Researcher: The target is a PqqD family protein from the Cyanobacteriota/Melainabacteria group. Its site spans strands, adjoining loops and a hydrophobic patch among helices.

The target sequence is: MMRPKRNPDVQTKMLPDGHVVIFSKQSDWAHTITPLAAIAWEFCDGEHSVDEIVSQVLAYSSDSTAAEIQPAICELLNDFAQGGLVSDTSA

The starting 88-residue minibinder is: MKEIIKEIKKLRKKKRKLFEEGKDEEEWEVMQKIVELQEELKGIVLKPIKEWLNSLDEDDPDYPFARAMYYEGKSYLRENGVQVYNLN

In silico complex, binder last:
């Protein structure tokens, strides 16, 4: 996954507690993502590498190191891709 | 856990019907209920395993078992349409 880009059919709406609901009008699913994961989601715009996404999430985290965040972001991005929420813009 | 999964499936059908009827505000309310139940199911399946995993050093002989159990829990949830997108 080089530069993940959100599927344009996926929509978001924020809950009062900072969690974000992601959904598609073309399907029956809806999922929540946690506030830090929502930051990663926002940077899945096809213009940021995985390393850049890690840096952005780390900047918003008060309690995590890069060693903790990097593998968590990689797993999160794979889960996004597995769920059809993002695609890889690389070749 | 089967009762939560049944309710989630019922609500997903309701979401689709409300979308088809153009009832966006009611669809949003149903989506909130869906995700609330999905979070409850994630807590039941994964929270005890995650706590076990977090209590172990990576060198602990139990660590590979706890990790495998966590991924099996995620797989169970995925098979029932519940994806885990957590970052703590």
């Amino acid at each position: 996954m080089m530069r993940p880009k959100r599927n344009p059919d996926v929509q978001t709406k924020m809950l009062p507690d900072g969690h974000v609901v992601i959904f598609s009008k073309q399907s029956d699913w809806a999922h929540t993502i946690t506030p830090l994961a929502a930051i990663a989601w926002e940077f899945c715009d096809g213009e940021h590498s995985v390393d850049e996404i890690v840096s952005q999430v780390l900047a918003y985290s008060s309690d995590s190191t890069a060693a903790e965040i990097q593998p968590a972001i990689c797993e999160l991005l794979n889960d996004f891709a597995q769920g059809g929420l993002v695609s890889d813009t690389s070749a | 856990m089967k009762e939560i999964i049944k309710e989630i499936k019922k609500l997903r059908k309701k979401k689709r019907k409300l979308f088809e009827e153009g009832k966006d505000e009611e669809e949003w309310e149903v989506m909130q209920k869906i995700v609330e139940l999905q979070e409850e199911l994630k807590g039941i399946v994964l929270k005890p395993i995650k706590e076990w995993l977090n209590s172990l050093d990576e060198d602990d002989p139990d660590y590979p078992f706890a990790r495998a159990m966590y991924y099996e829990g995620k797989s169970y949830l995925r098979e029932n349409g519940v994806q885990v997108y957590n970052l703590n």

Modeller: All structures and effects on binding discussed here come from prediction, not laboratory measurement.

Researcher: The first design makes R16K and E79Q in the binder. Arg16, in helix 1, grazes target Ser27 and Asp28; Glu79, in helix 3, has no lasting contact. How does predicted affinity compare with the start?

Modeller: It is predicted to be higher, so both mutations carry forward. Lys16 only brushes target Gln26 and Asp28, and Gln79 stays clear, so contacts don't explain the gain.

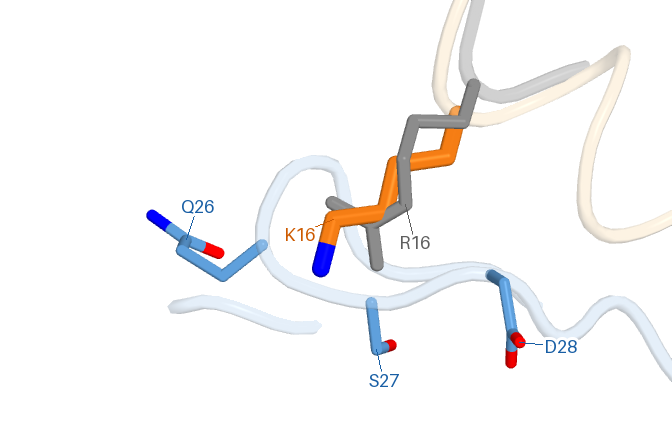
R16K beside target Gln26, Ser27 and Asp28, with the old side chain gray, the new orange and target residues blue. Each close-up shows one of several predicted models, with close polar atoms joined by dashes; a bond that most other predictions lack is treated as absent in the text.

Researcher: Binder Phe19, in helix 1, rests against target Lys25. Does binding survive F19D intact?

Modeller: Yes, and in the model it improves, making this the best design so far. Asp19 still lies against Lys25, adding a salt bridge to it and a hydrogen bond to the target's Gln26 backbone. Binder Lys16 also settles against target Asp28. A carboxylate probably suits the positive lysine better than a ring does.

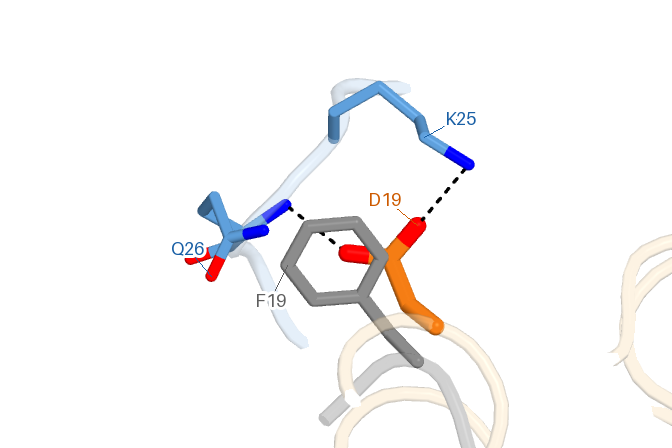
F19D with target Lys25 and Gln26.

Researcher: Tyr85, in the binder's terminal loop, contacts target Ile22, His31, Ile33, Asp79, Phe80 and Leu85, and pairs backbones with Thr34. Is Y85F beneficial?

Modeller: No, it is predicted to be inconsequential and isn't kept. Phe85 trades target Ile22 for Leu76 and loses the backbone pairing, but retains the other packing. The ring seems to matter more than its hydroxyl.

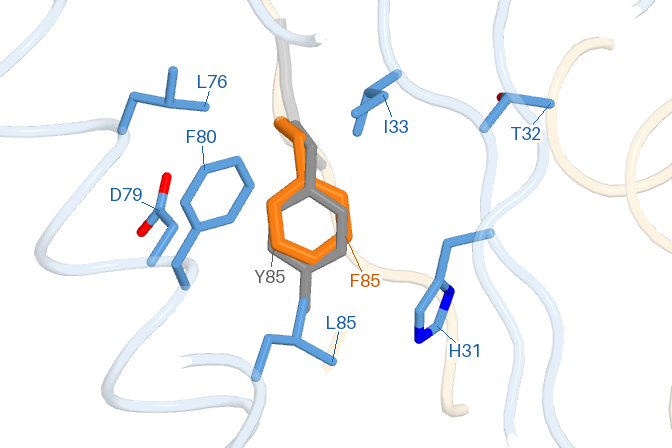
Y85F among target His31, Ile33, Leu76, Phe80 and Leu85.

Researcher: Now Y85F joins Q83W and N86D in that loop, where Gln83 touches target His31 and Asn86 touches target Thr34. What do you predict?

Modeller: Probably stronger engagement, and all three enter the best design so far. Trp83 spreads across target His31, Gln82 and Gly83. Phe85 hydrogen-bonds through its backbone to Thr34, which Asp86 still touches. Binder Arg78 gains a salt bridge to target Asp79, though binder Val35 and Glu39 leave target Thr32. Tryptophan's broad face may help, but no mutation can take sole credit.

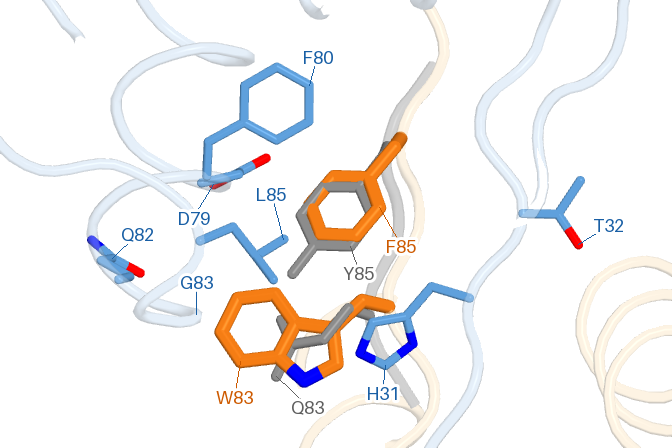
Y85F and Q83W near target His31, Phe80, Gln82 and Gly83.

Researcher: In helix 2, Met31 packs against target Phe23 and Ala30, Gln32 has no lasting contact, and Gln38 hydrogen-bonds to Ala30's backbone. Would M31I, Q32I and Q38N help or hurt?

Modeller: Neither, really, in the prediction, so they are set aside. Ile31 keeps only Phe23, Ile32 grazes target Leu15, and Asn38 preserves the hydrogen bond. Binder Trp28 gains Phe23 and the contacts with target Thr32 return, perhaps offsetting the loss.

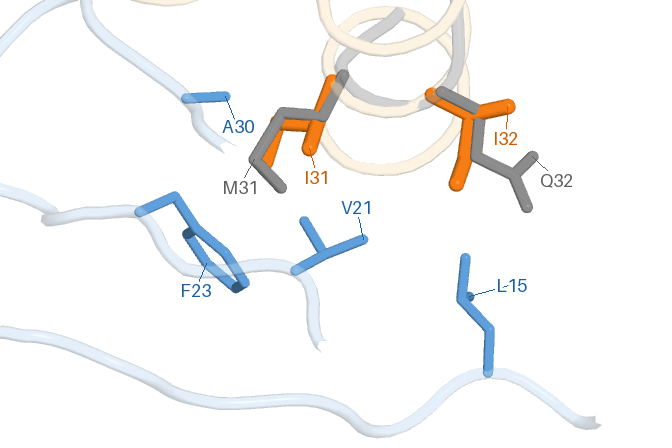
M31I and Q32I with target Leu15, Val21, Phe23 and Ala30.

Researcher: Binder Lys15 hydrogen-bonds to the backbone of target Ser24 and Ser27 and touches Asp28. Trp28 covers target Lys13, Leu15 and Val21. Leu87, in the terminal loop, nestles among target Leu36, Ala37, Ala72, Ile73 and Leu76. How do K15Y, W28E and L87F change affinity?

Modeller: They probably lower it greatly, and the binder can't be placed reliably. Losing lysine's amine, putting charge on a hydrophobic surface or crowding the leucine's pocket could each be responsible.

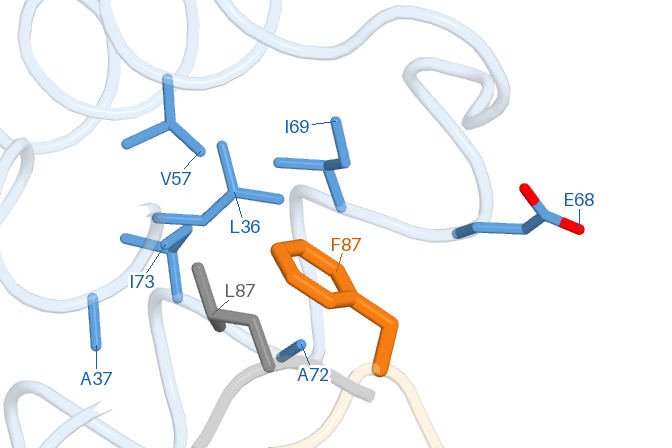
L87F among target Leu36, Ala37, Ala72 and Ile73.

Researcher: F85V and L87R alter the binder residues lying against target Ile33 and Phe80, and Leu36 and Ile73, respectively. How does this compare with the best design so far?

Modeller: It falls far short in predicted affinity, with no trustworthy bound arrangement. Valine would fill less space than the ring, and arginine would bring charge into a nonpolar pocket; either may be costly.

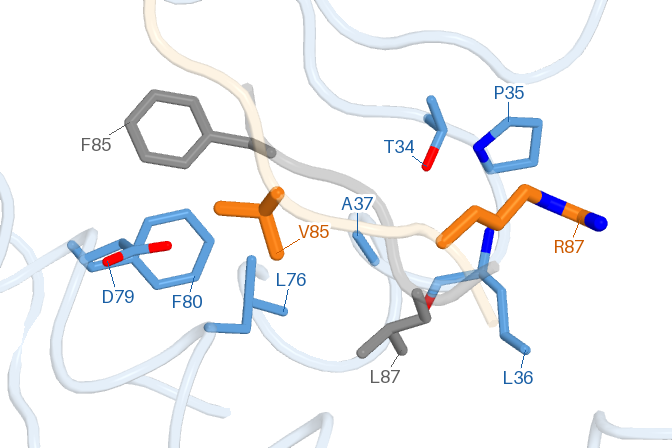
F85V and L87R, overlaid on the earlier design's pose, near target Leu36, Ala37, Leu76 and Phe80.

Researcher: Binder Asp19 pairs with target Lys25, and Lys74, in helix 3, with target Glu75 and Asp79. Does binding survive D19F and K74E intact?

Modeller: No, modelled binding weakens. Phe19 touches Lys25 without a salt bridge, Glu74 disengages, and binder Tyr71 loses its packing against Glu75. This fits the earlier preference for Asp19, and the target's acids may also repel Glu74.

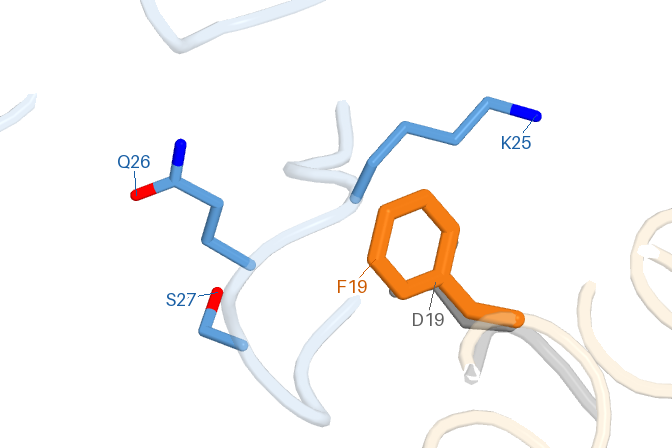
D19F beside target Lys25, Gln26 and Ser27.

Researcher: Can Q38N alone, shortening the binder side chain that reaches target Ala30's backbone, be regarded as beneficial?

Modeller: No, it is predicted to be detrimental. Asn38 keeps that bond and some contacts appear elsewhere, but binder Phe85 loses one of its hydrogen bonds to target Thr34. The shorter reach may shift the binder, although Q38N was tolerated alongside M31I and Q32I, so context seems to matter.

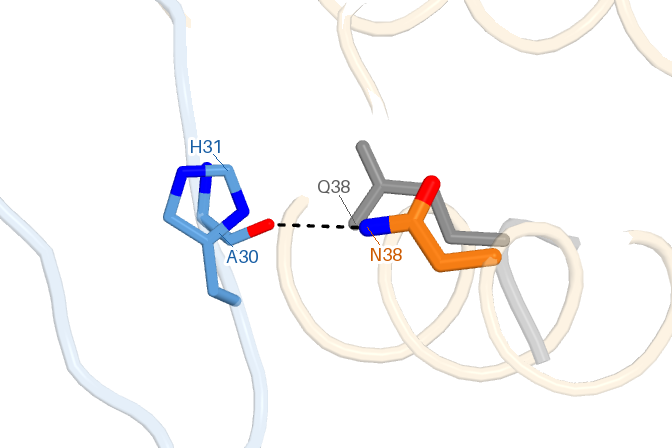
Q38N with target Ala30 and His31.

Researcher: Binder Met31 sits against target Phe23 and Ala30. What consequence do you predict for M31W?

Modeller: Probably much weaker engagement. Trp31 touches the same residues, but binder Trp28 loses target Leu15 and Val21, and binder Val35 loses Ala30. The bulky ring likely props the helix away from the strands, where methionine, and isoleucine in combination, can fit.

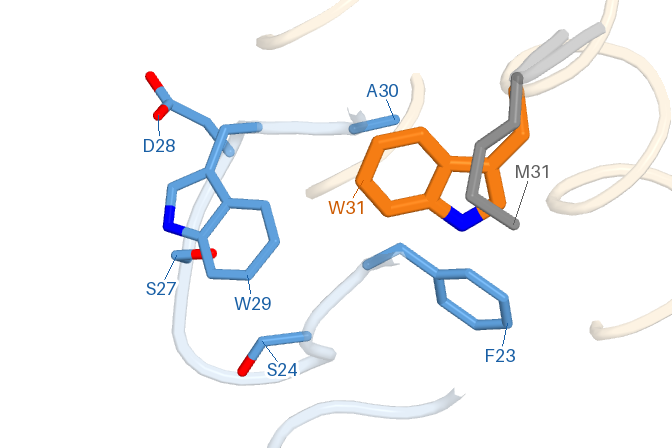
M31W near target Phe23, Trp29 and Ala30.

Researcher: Binder Glu27, in helix 2, pairs with target Lys25. Arg78, in helix 3, pairs with target Asp79 and hydrogen-bonds to Gln82. Would E27D and R78V help or hurt?

Modeller: Hurt, and badly, according to the prediction. Neither new residue holds a steady contact, and binder Lys16 and Val35 lose some packing too. Aspartate is probably too short, while valine lacks both reach and charge. Their shares can't be separated.

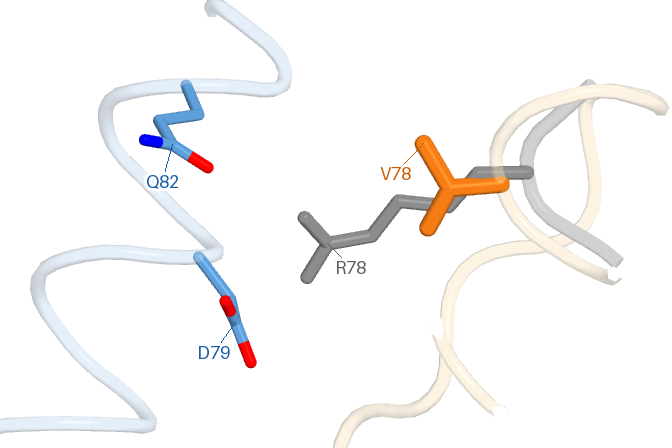
R78V with target Asp79 and Gln82.

Researcher: M31W, at the contact with target Phe23 and Ala30, now comes with Y71N and K74N. Binder Tyr71 packs against and hydrogen-bonds to target Glu75, while Lys74 bridges Glu75 and Asp79. How does affinity change?

Modeller: It probably drops sharply, and no dependable complex emerges. M31W alone already fares badly, so the cost of the short, neutral asparagines is unclear.

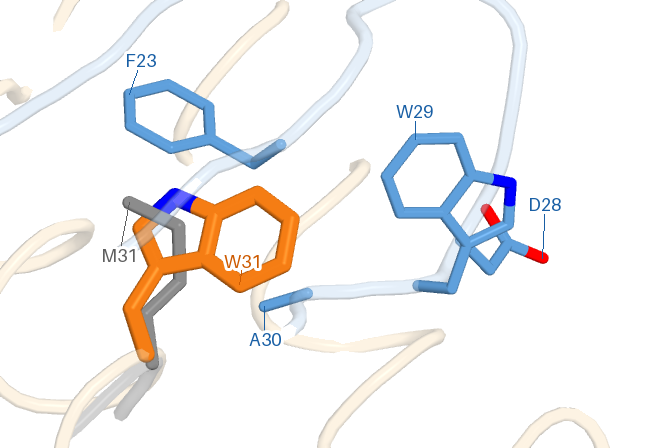
M31W beside target Phe23, Asp28, Trp29 and Ala30.

Researcher: Binder Arg12, in helix 1, leans on target Asp28; Gln38 bonds to target Ala30's backbone, and Tyr71 to target Glu75. How does a design with R12K, Q38W and Y71I compare?

Modeller: Its predicted binding falls far short of the best design so far, and its placement is uncertain. Lysine preserves the charge, so I suspect tryptophan's bulk or the loss of tyrosine's hydroxyl, though neither is isolated.

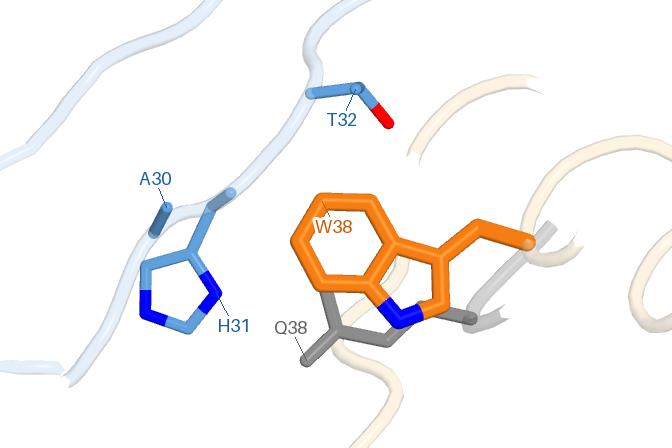
Q38W near target Ala30, His31 and Thr32.

Researcher: Q38E and F85P change the binder residues that hydrogen-bond to target Ala30 and Thr34, respectively. Does binding survive intact?

Modeller: No, it is predicted to weaken severely, leaving no reliable pose. Glutamate can't donate a hydrogen bond to a backbone carbonyl, and proline lacks both an aromatic ring and a backbone NH. Either could explain it.

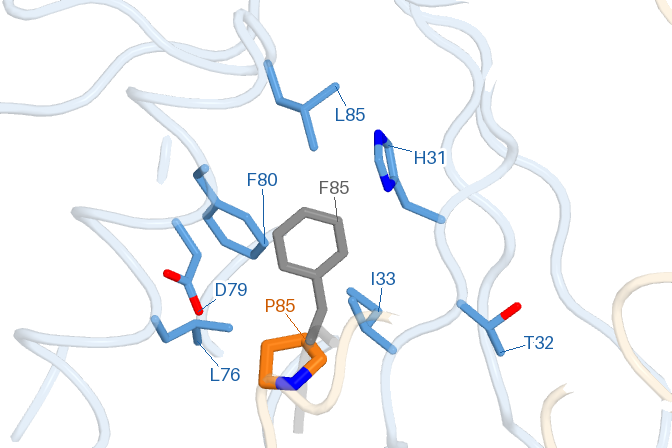
F85P among target His31, Ile33, Leu76 and Phe80.

Researcher: Binder Asp19 and Asp24, the latter in helix 2, each form a salt bridge with target Lys25. Are D19E and D24E beneficial?

Modeller: No, the prediction is strongly detrimental. Glu19 touches target Lys25 and Gln26, bonding to the latter's backbone, but forms no salt bridge. Glu24 disengages, binder Glu27 loses its bridge too, and binder Phe85 loses a hydrogen bond to target Thr34. The charges are unchanged, so side-chain length appears to matter around Lys25.

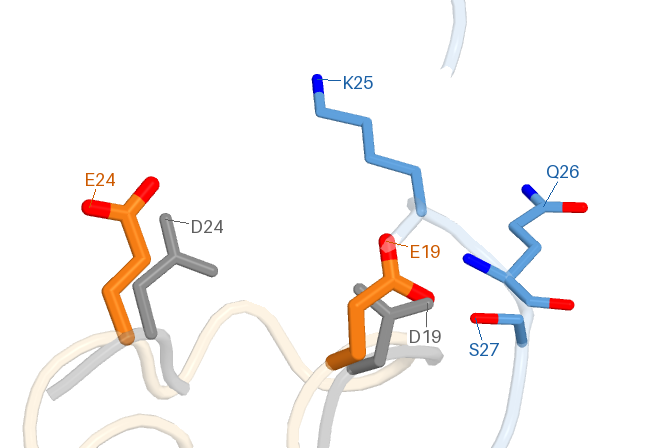
D19E and D24E with target Lys25, Gln26 and Ser27.

Researcher: Binder Lys15 holds the backbone of target Ser24 and Ser27, Phe85 lies against target Ile33 and Phe80, and Leu87 occupies the pocket by target Leu36. What do you predict for K15R, F85Y and L87A?

Modeller: Probably far weaker engagement, without a credible bound structure. Tyr85 is tolerated in earlier designs, so the likelier causes are alanine leaving the pocket unfilled or arginine fitting the target's loop poorly.

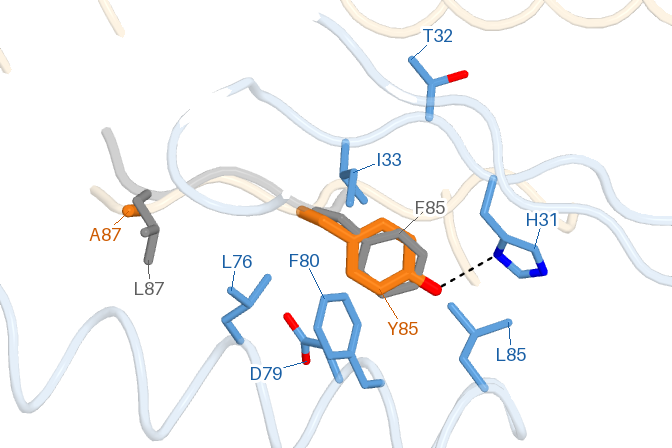
F85Y and L87A near target Ile33, Leu76, Phe80 and Leu85.

Researcher: Which design is best overall?

Modeller: The one carrying R16K, F19D, E79Q, Q83W, Y85F and N86D. It is predicted to bind far better than the start, with a confidently modelled interface.

Its sequence is: MKEIIKEIKKLRKKKKKLDEEGKDEEEWEVMQKIVELQEELKGIVLKPIKEWLNSLDEDDPDYPFARAMYYEGKSYLRQNGVWVFDLN

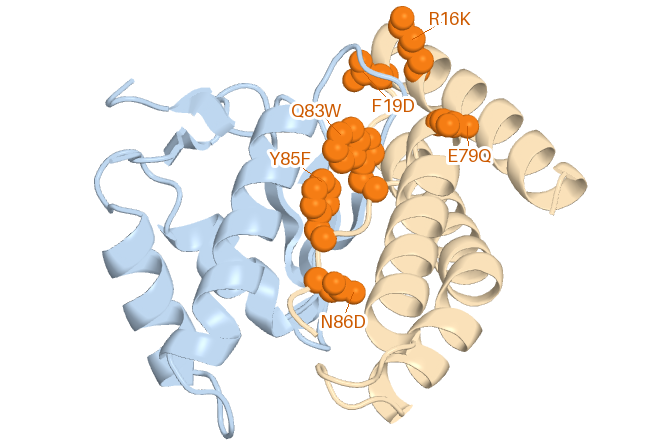
The whole final complex, with the target pale blue, the binder pale orange and side chains that differ from the start as orange spheres.

Researcher: What does this target want from a binder?

Modeller: The predictions favor hydrophobic anchors flanked by matched charges. In the binder's terminal loop, that means an aromatic residue at 85 with its backbone free to pair with target Thr34, leucine at 87, and possibly tryptophan at 83. Against the target's strands, they favor Trp28, a moderately sized hydrophobic residue at 31 and Gln38.

Binder Asp19, Asp24 and Glu27 suit target Lys25, while binder Lys15 holds the neighbouring backbone. Binder Tyr71, Lys74 and Arg78 complement the target's acidic Glu75 and Asp79.

The predictions disfavor tryptophan at 31, resizing the acids around target Lys25, removing positive charge from binder positions 74 and 78, and putting small or charged residues at the anchors. Much of this rests on combined mutations, so individual preferences remain inferences.